Designing a minibinder against a PemK/MazF family toxin

This site on a Nitrobacteraceae PemK/MazF family toxin, from a type II toxin-antitoxin system, poses a mixed chemical problem. Its strand edges offer backbone hydrogen bonds, while nonpolar side chains lie among charged arginines, so a binder must cover greasy surface without stranding polar groups away from water.

The target sequence is: MRAGDYVRCNFPFREVAGPGPSAHIVICIGTGRVADRAYAVVVYTSSRVSFEGSRRPRQQLYVDQPQAGLLGQKKPFVIDASRVARLPINRDYFPDLRDGSVPTRGQDPRCARAVVDRIRDLIAEGFVVVPVDLTTPPKSSG

The starting binder, 66 residues long, is: PEIIVLAPVLAPPNWDSDGRPIDLTLEEGEAIFAERKAAGLSDREIYIELFDPDRLKELLRAHRAR

Backbone model:
């Protein structure tokens, strides 16, 4: 997995530690390791595209139908640059993981750059980064 | 408005505007963030620095020179 990869991911809810209940397509914007564990930084995508009043929220990057088609998607979608996760690369979060590799649903490195640039722009425009530590609240006894 | 990051911090990108890799570990990114915070910068100011590839390279070089 590398920046620009589109993969299926059990993207977590903000309020609940651990993998989400269903897979969504995400775009990878980076990878690395923490100690000996590989991770990916991924950004949520949604097929729910709103064109209310012809204005799209600043955090949403629109992928039109021709571009989505090049990625094997039937419909346009949005990338939500306000929903970011750093996840260990394992089958709990990446259900398609096999033999140490996550199969891609598409690759678009230019889009990954656009997402990174949008995140920077959102911060400069006054969006507040809210870290949510996935390892804290639901500890079992210990 | 918020950017929700499911991580202890928002990791800076480890590649530059030309798509070239920046040899940055996550631990180094977190350490640089902490160093800049101790120097008195706000979280917003730090993220703006770290999301600038040229500035990130400068900060990484300085961090490694210690």
């Amino acid at each position: 997995m590398r920046a620009g990869d589109y993969v299926r991911c059990n993207f977590p809810f903000r309020e609940v530690a651990g993998p989400g209940p269903s897979a969504h397509i995400v775009i990878c914007i980076g990878t690395g390791r923490v100690a000996d564990r590989a991770y990916a930084v991924v950004v949520y995508t949604s097929s729910r595209v709103s064109f209310e009043g012809s204005r799209r929220p600043r955090q949403q990057l629109y992928v039109d139908q021709p571009q989505a088609g090049l990625l094997g998607q039937k419909k346009p979608f949005v990338i939500d640059a306000s929903r970011v996760a750093r996840l260990p690369i394992n089958r709990d979060y990446f259900p398609d993981l096999r033999d140490g590799s996550v199969p891609t649903r598409g690759q678009d490195p230019r889009c990954a750059r656009a997402v990174v640039d949008r995140i920077r722009d959102l911060i400069a425009e006054g969006f507040v980064v809210v870290p949510v530590d996935l390892t804290t609240p639901p500890k079992s006894s210990g | 408005p918020e950017i929700i990051v499911l991580a202890p911090v928002l990791a800076p990108p480890n590649w530059d505007s030309d798509g070239r890799p920046i040899d940055l570990t996550l631990e180094e990114g977190e350490a640089i963030f902490a160093e800049r915070k101790a120097a008195g910068l706000s979280d917003r100011e730090i993220y703006i620095e770290l999301f600038d590839p040229d500035r990130l390279k400068e900060l990484l070089r300085a961090h490694r020179a210690r």

All structures and outcomes here are computed predictions, and none comes from a binding experiment. Each trial mutates the baseline, meaning the best design so far.

Trial 1. Ile3Ala shortens a side chain on the binder's strand that rests against target Ser82, Leu122, Ile123 and Phe127, while its backbone hydrogen-bonds to Val128 and Val130. The variant ranks far lower. It cannot be placed reliably on the target, which suggests that a lone methyl group buries too little surface to anchor the strand.

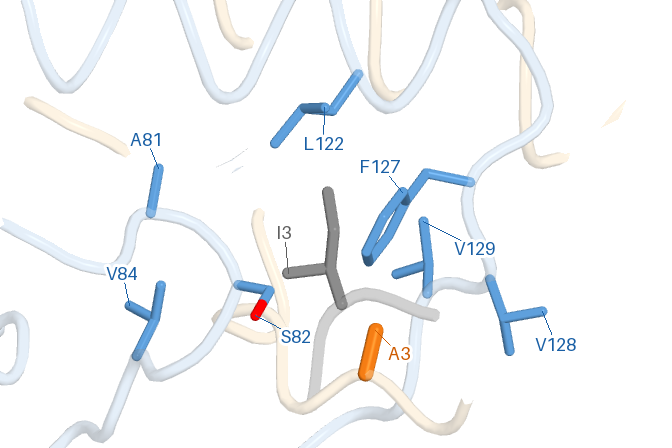
Ile3Ala is shown with the old side chain gray, the new one orange and target residues, including Leu122 and Phe127, blue. Here and below, any dashes link polar atoms that lie close in one sampled model; the text follows the consensus of the predictions, so the two can differ.

Trial 2. Ile3Val removes just one carbon from the same isoleucine in its largely nonpolar pocket. The modelled interaction gets weaker. Valine keeps the backbone bonds and target Leu122 and Phe127 but loses Ser82 and Ile123, so it probably underfills the space.

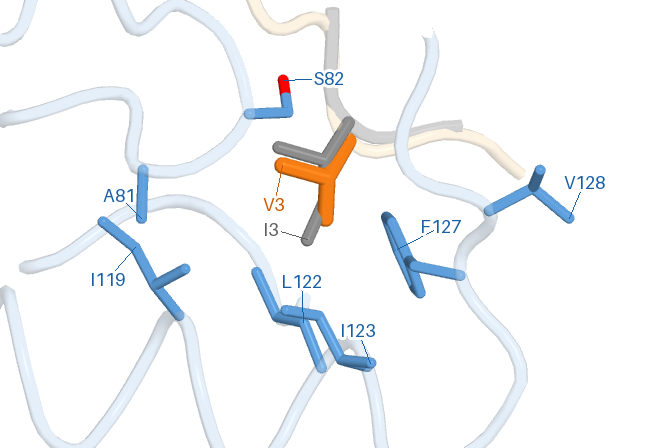
Ile3Val appears with target Ser82, Leu122, Ile123 and Phe127.

Trial 3. Val5Arg puts a long, charged side chain on a strand residue whose backbone pairs with target Val130 and Val132. This is predicted to destabilize the complex greatly. No dependable binding arrangement emerges; arginine may be hard to accommodate among the target's valines and near its Arg14.

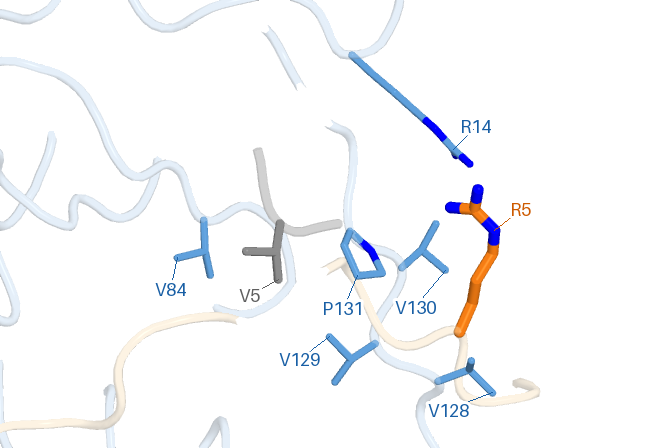
Val5Arg is overlaid on the baseline pose beside target Arg14, Val84, Val129 and Val130.

Trial 4. Pro13Ser replaces a loop proline that leans on target Val116. The design ranks lower. Serine only grazes target Ile29 and Val116, and binder Asp16 loses its backbone hydrogen bond to target Arg113. Proline's ring likely supplies both nonpolar contact and loop stiffness.

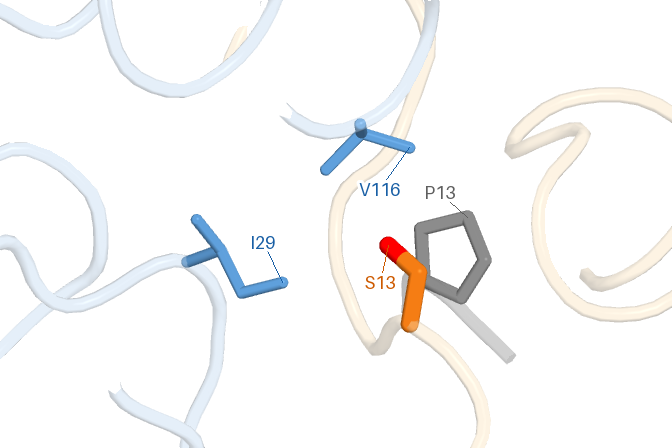
Pro13Ser is drawn with target Ile29 and Val116.

Trial 5. Glu2Leu removes the charge from a strand residue that forms a salt bridge with target Arg14 and touches Val130. The modelled interaction becomes much weaker. Leucine contacts target Val128 instead, and binder Ile4 also parts from Arg14, suggesting that the salt bridge helps hold that arginine against the strand.

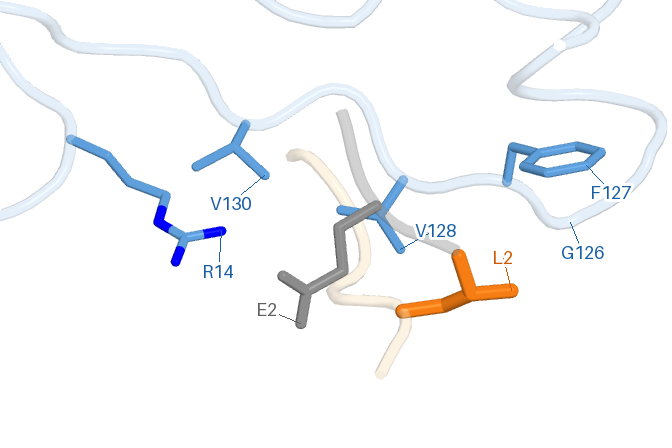
Target Arg14, Val128 and Val130 are shown around Glu2Leu.

Trial 6. Pro1Gln changes the binder's first residue, which lies against target Phe127 and makes a backbone hydrogen bond with Val128. The variant ranks higher and becomes the baseline. Glutamine keeps both interactions, while binder Ile3 gains target Val129 and binder Leu26 gains target Gly32 and Arg33. A more flexible terminus may let the binder settle differently, though the local contacts do not explain the gain.

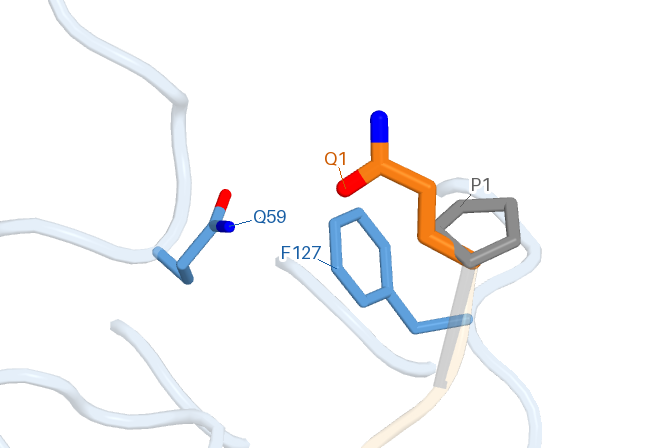
Pro1Gln appears beside target Gln59 and Phe127.

Trial 7. Ile3Tyr introduces an aromatic ring where isoleucine now meets target Ser82, Leu122, Phe127 and Val129. The mutation is predicted to destabilize the complex severely. Tyrosine lies against target Arg14, Val128 and Val130 instead, and the binder shifts, losing its Gln1 contacts and Glu2 salt bridge. The ring seems too large for a pocket that alanine and valine underfill.

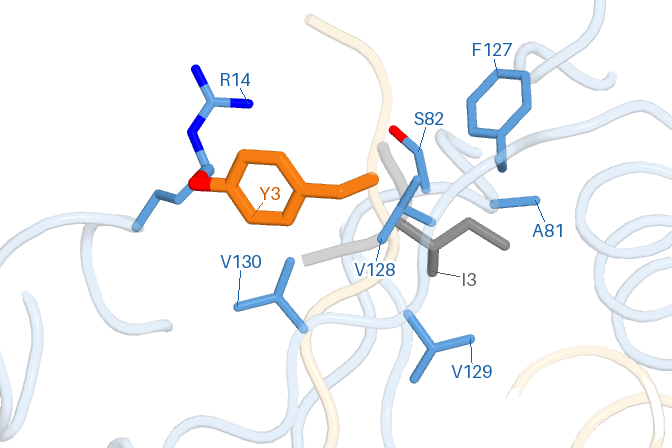
Ile3Tyr is shown with target Arg14, Phe127, Val128 and Val130.

Trial 8. Glu27Gly strips the side chain from a residue in the binder's first helix that touches target Val34 and hydrogen-bonds to the Ala35 backbone. The modelled interaction weakens. Glycine loses both contacts and merely brushes target Arg33; its flexibility may also loosen the helix.

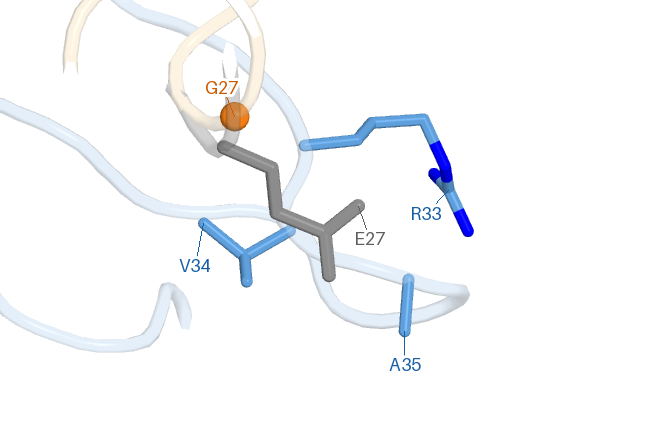
Glu27Gly is drawn alongside target Arg33, Val34 and Ala35.

Trial 9. Leu26Tyr enlarges the neighboring helix residue, which contacts target Gly32, Arg33, Val34, Tyr39 and Arg86. It is predicted to stabilize the complex and joins Pro1Gln in the baseline. Tyrosine retains those partners, reaches target Thr31 and Val41, and hydrogen-bonds to the backbone of Thr31 and Gly32, while its own backbone pairs with Arg33. A broad ring with a polar tip appears to suit this strand surface, outweighing a lost hydrogen bond between binder Trp15 and target Arg113.

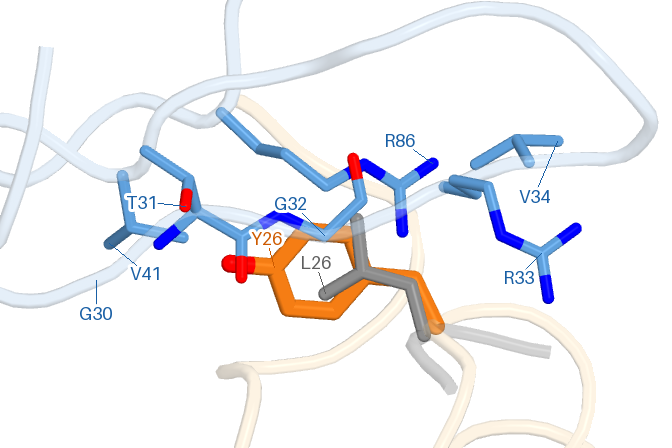
Leu26Tyr appears among target Thr31, Gly32, Arg33, Val41 and Arg86.

Trial 10. Val9Thr swaps a methyl for a hydroxyl on a loop residue at the fringe of target Pro131. The result ranks lower than the baseline. Threonine makes the same marginal contact, so the interface offers no clear explanation.

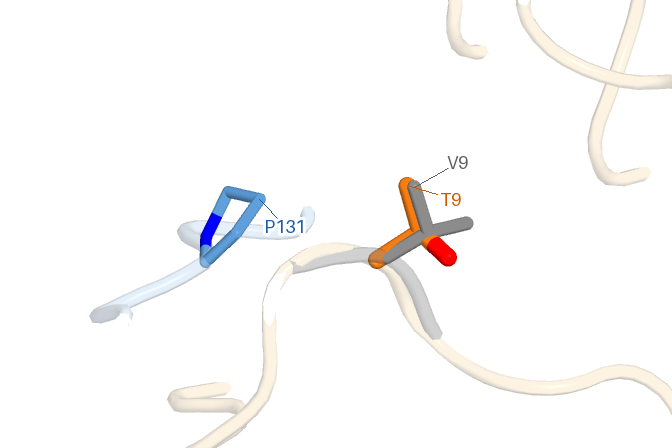
Val9Thr is shown near target Pro131.

Trial 11. Phe51Leu removes an aromatic ring from the binder's second helix, where it sits against Val116, Ile119 and Arg120 of a target helix. The modelled interaction gets far weaker. Leucine no longer reaches Val116, and despite some new contacts elsewhere, the binder loses the Glu2 salt bridge and the bond from Tyr26 to target Gly32. A smaller side chain here may alter how the whole binder sits.

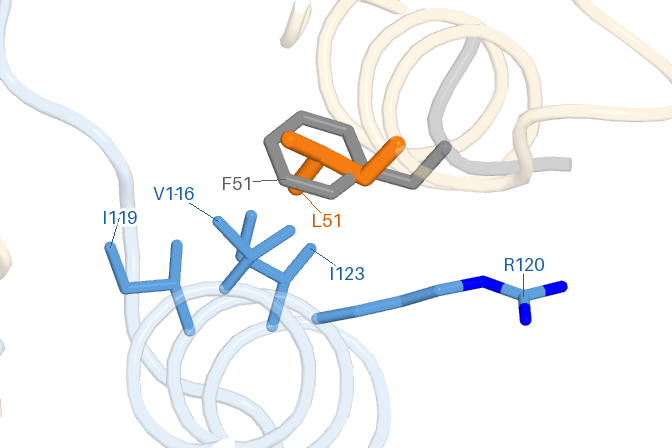
Phe51Leu is drawn with target Val116, Ile119 and Arg120.

Trial 12. Ser17Asp adds a negative charge to a loop position that scarcely reaches target Arg113. The ranking is essentially unchanged, and the baseline keeps serine. Aspartate does contact Arg113 and form a salt bridge, but the cost of taking water from both charges may cancel the attraction.

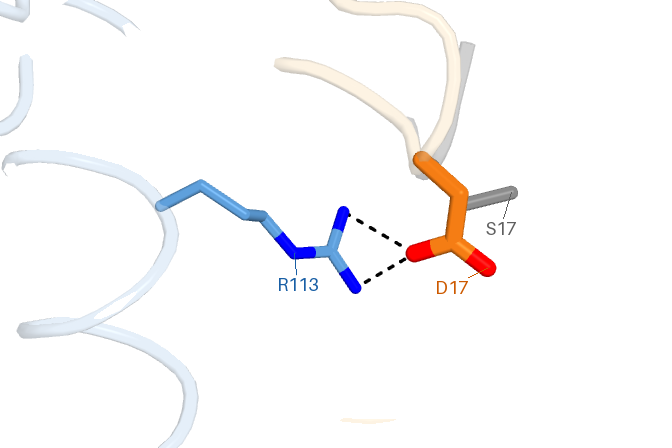
Ser17Asp appears next to target Arg113.

Trial 13. Phe51Trp places a larger ring system where phenylalanine meets target Val116, Ile119 and Arg120. This design ranks much lower. Tryptophan gains target Ile29 and Ile123 but, like leucine, loses Val116. Together the two variants suggest that shape matters more here than sheer nonpolar bulk.

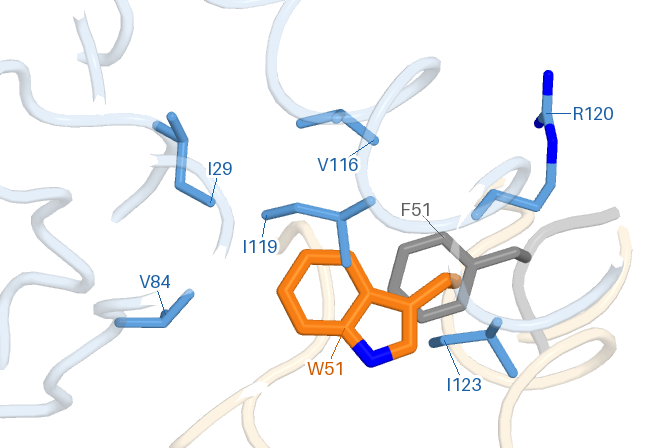
Target Ile29, Val116, Ile119, Arg120 and Ile123 are shown around Phe51Trp.

Trial 14. Tyr26Thr puts a short, branched side chain in place of the ring that spans target Thr31 to Val34, Tyr39, Val41 and Arg86. A large destabilization of the complex is predicted, and the binder's placement becomes uncertain. Threonine has a hydroxyl but probably lacks the reach of either tyrosine or leucine, and it is less suited to a helix.

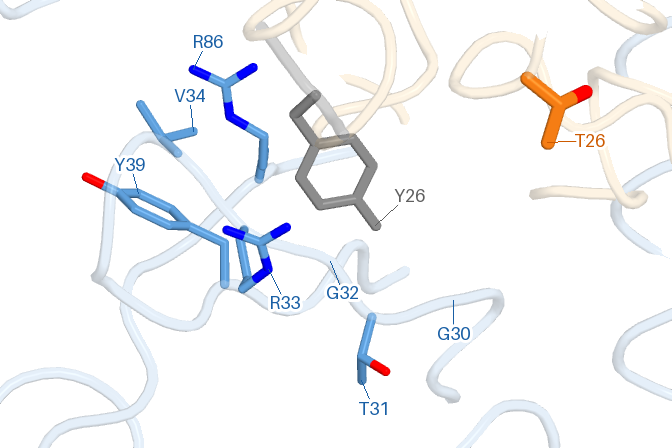
Tyr26Thr is superimposed on the baseline pose with target Thr31, Gly32, Val34, Tyr39 and Arg86.

Trial 15. Leu6Ile moves the branch point of a strand side chain nestled against target Pro12, Arg14, Ala85 and Val132. The modelled interaction weakens sharply. Isoleucine preserves the backbone bonds to target Val84 and Arg86 but trades Arg14 for Leu134, and binder Trp15 loses its hydrogen bond to target Ile29. The pocket may be sensitive to shape, though these modest changes hardly account for so large an effect.

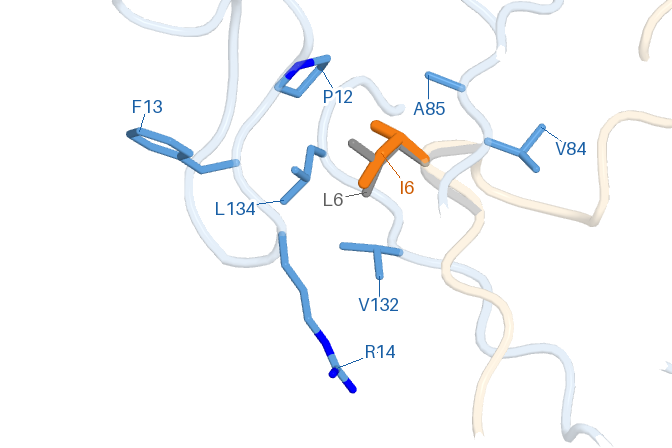
Leu6Ile is drawn among target Pro12, Arg14, Ala85, Val132 and Leu134.

Trial 16. Thr25Tyr places an aromatic ring on a loop residue in glancing contact with target Arg33. The variant ranks far below the baseline. Tyrosine now lies against Arg33, which does not explain the drop. Threonine often caps the start of a helix, so the cost may lie within the binder.

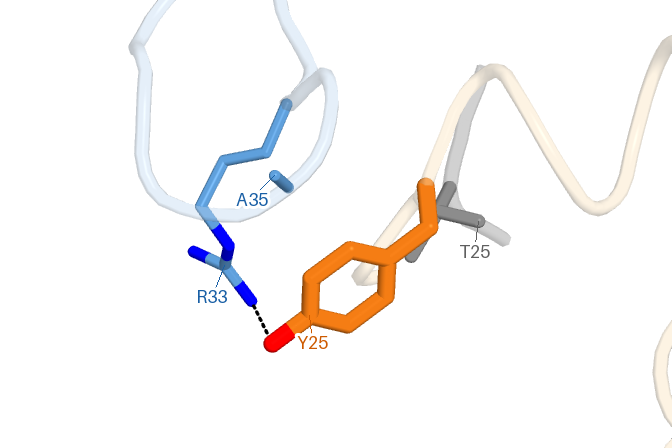
Thr25Tyr appears with target Arg33 and Ala35.

The best design carries Pro1Gln and Leu26Tyr and ranks far higher than the start. Its sequence is: QEIIVLAPVLAPPNWDSDGRPIDLTYEEGEAIFAERKAAGLSDREIYIELFDPDRLKELLRAHRAR

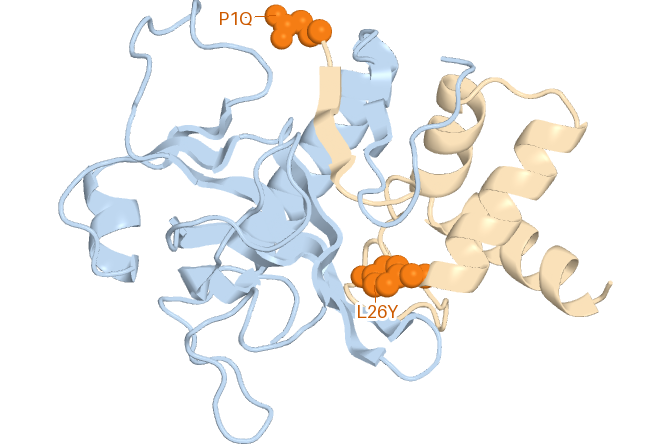
The whole final complex shows the target in pale blue and the binder in pale orange, with the Pro1Gln and Leu26Tyr side chains as orange spheres.

The predictions favor a binder strand whose backbone pairs with the target on both sides, along Ser82 to Arg86 and Val128 to Val132. Along this binder segment they prefer glutamine to proline at position 1, with an acidic Glu2 facing target Arg14 and closely fitted aliphatic side chains at Ile3, Val5 and Leu6. Elsewhere on the binder they favor Tyr26, which combines packing with hydrogen bonds to the target backbone, Glu27 beside it, and Pro13 and Phe51 against target Val116.

The predictions disfavor resizing binder positions 3 and 51, a long positive side chain at 5, altered branching at 6, a short side chain at 26, threonine at 9 and tyrosine at 25. An added contact alone is no promise of improvement: the modelled site appears to reward side chains that match its shape and preserve the interactions around them.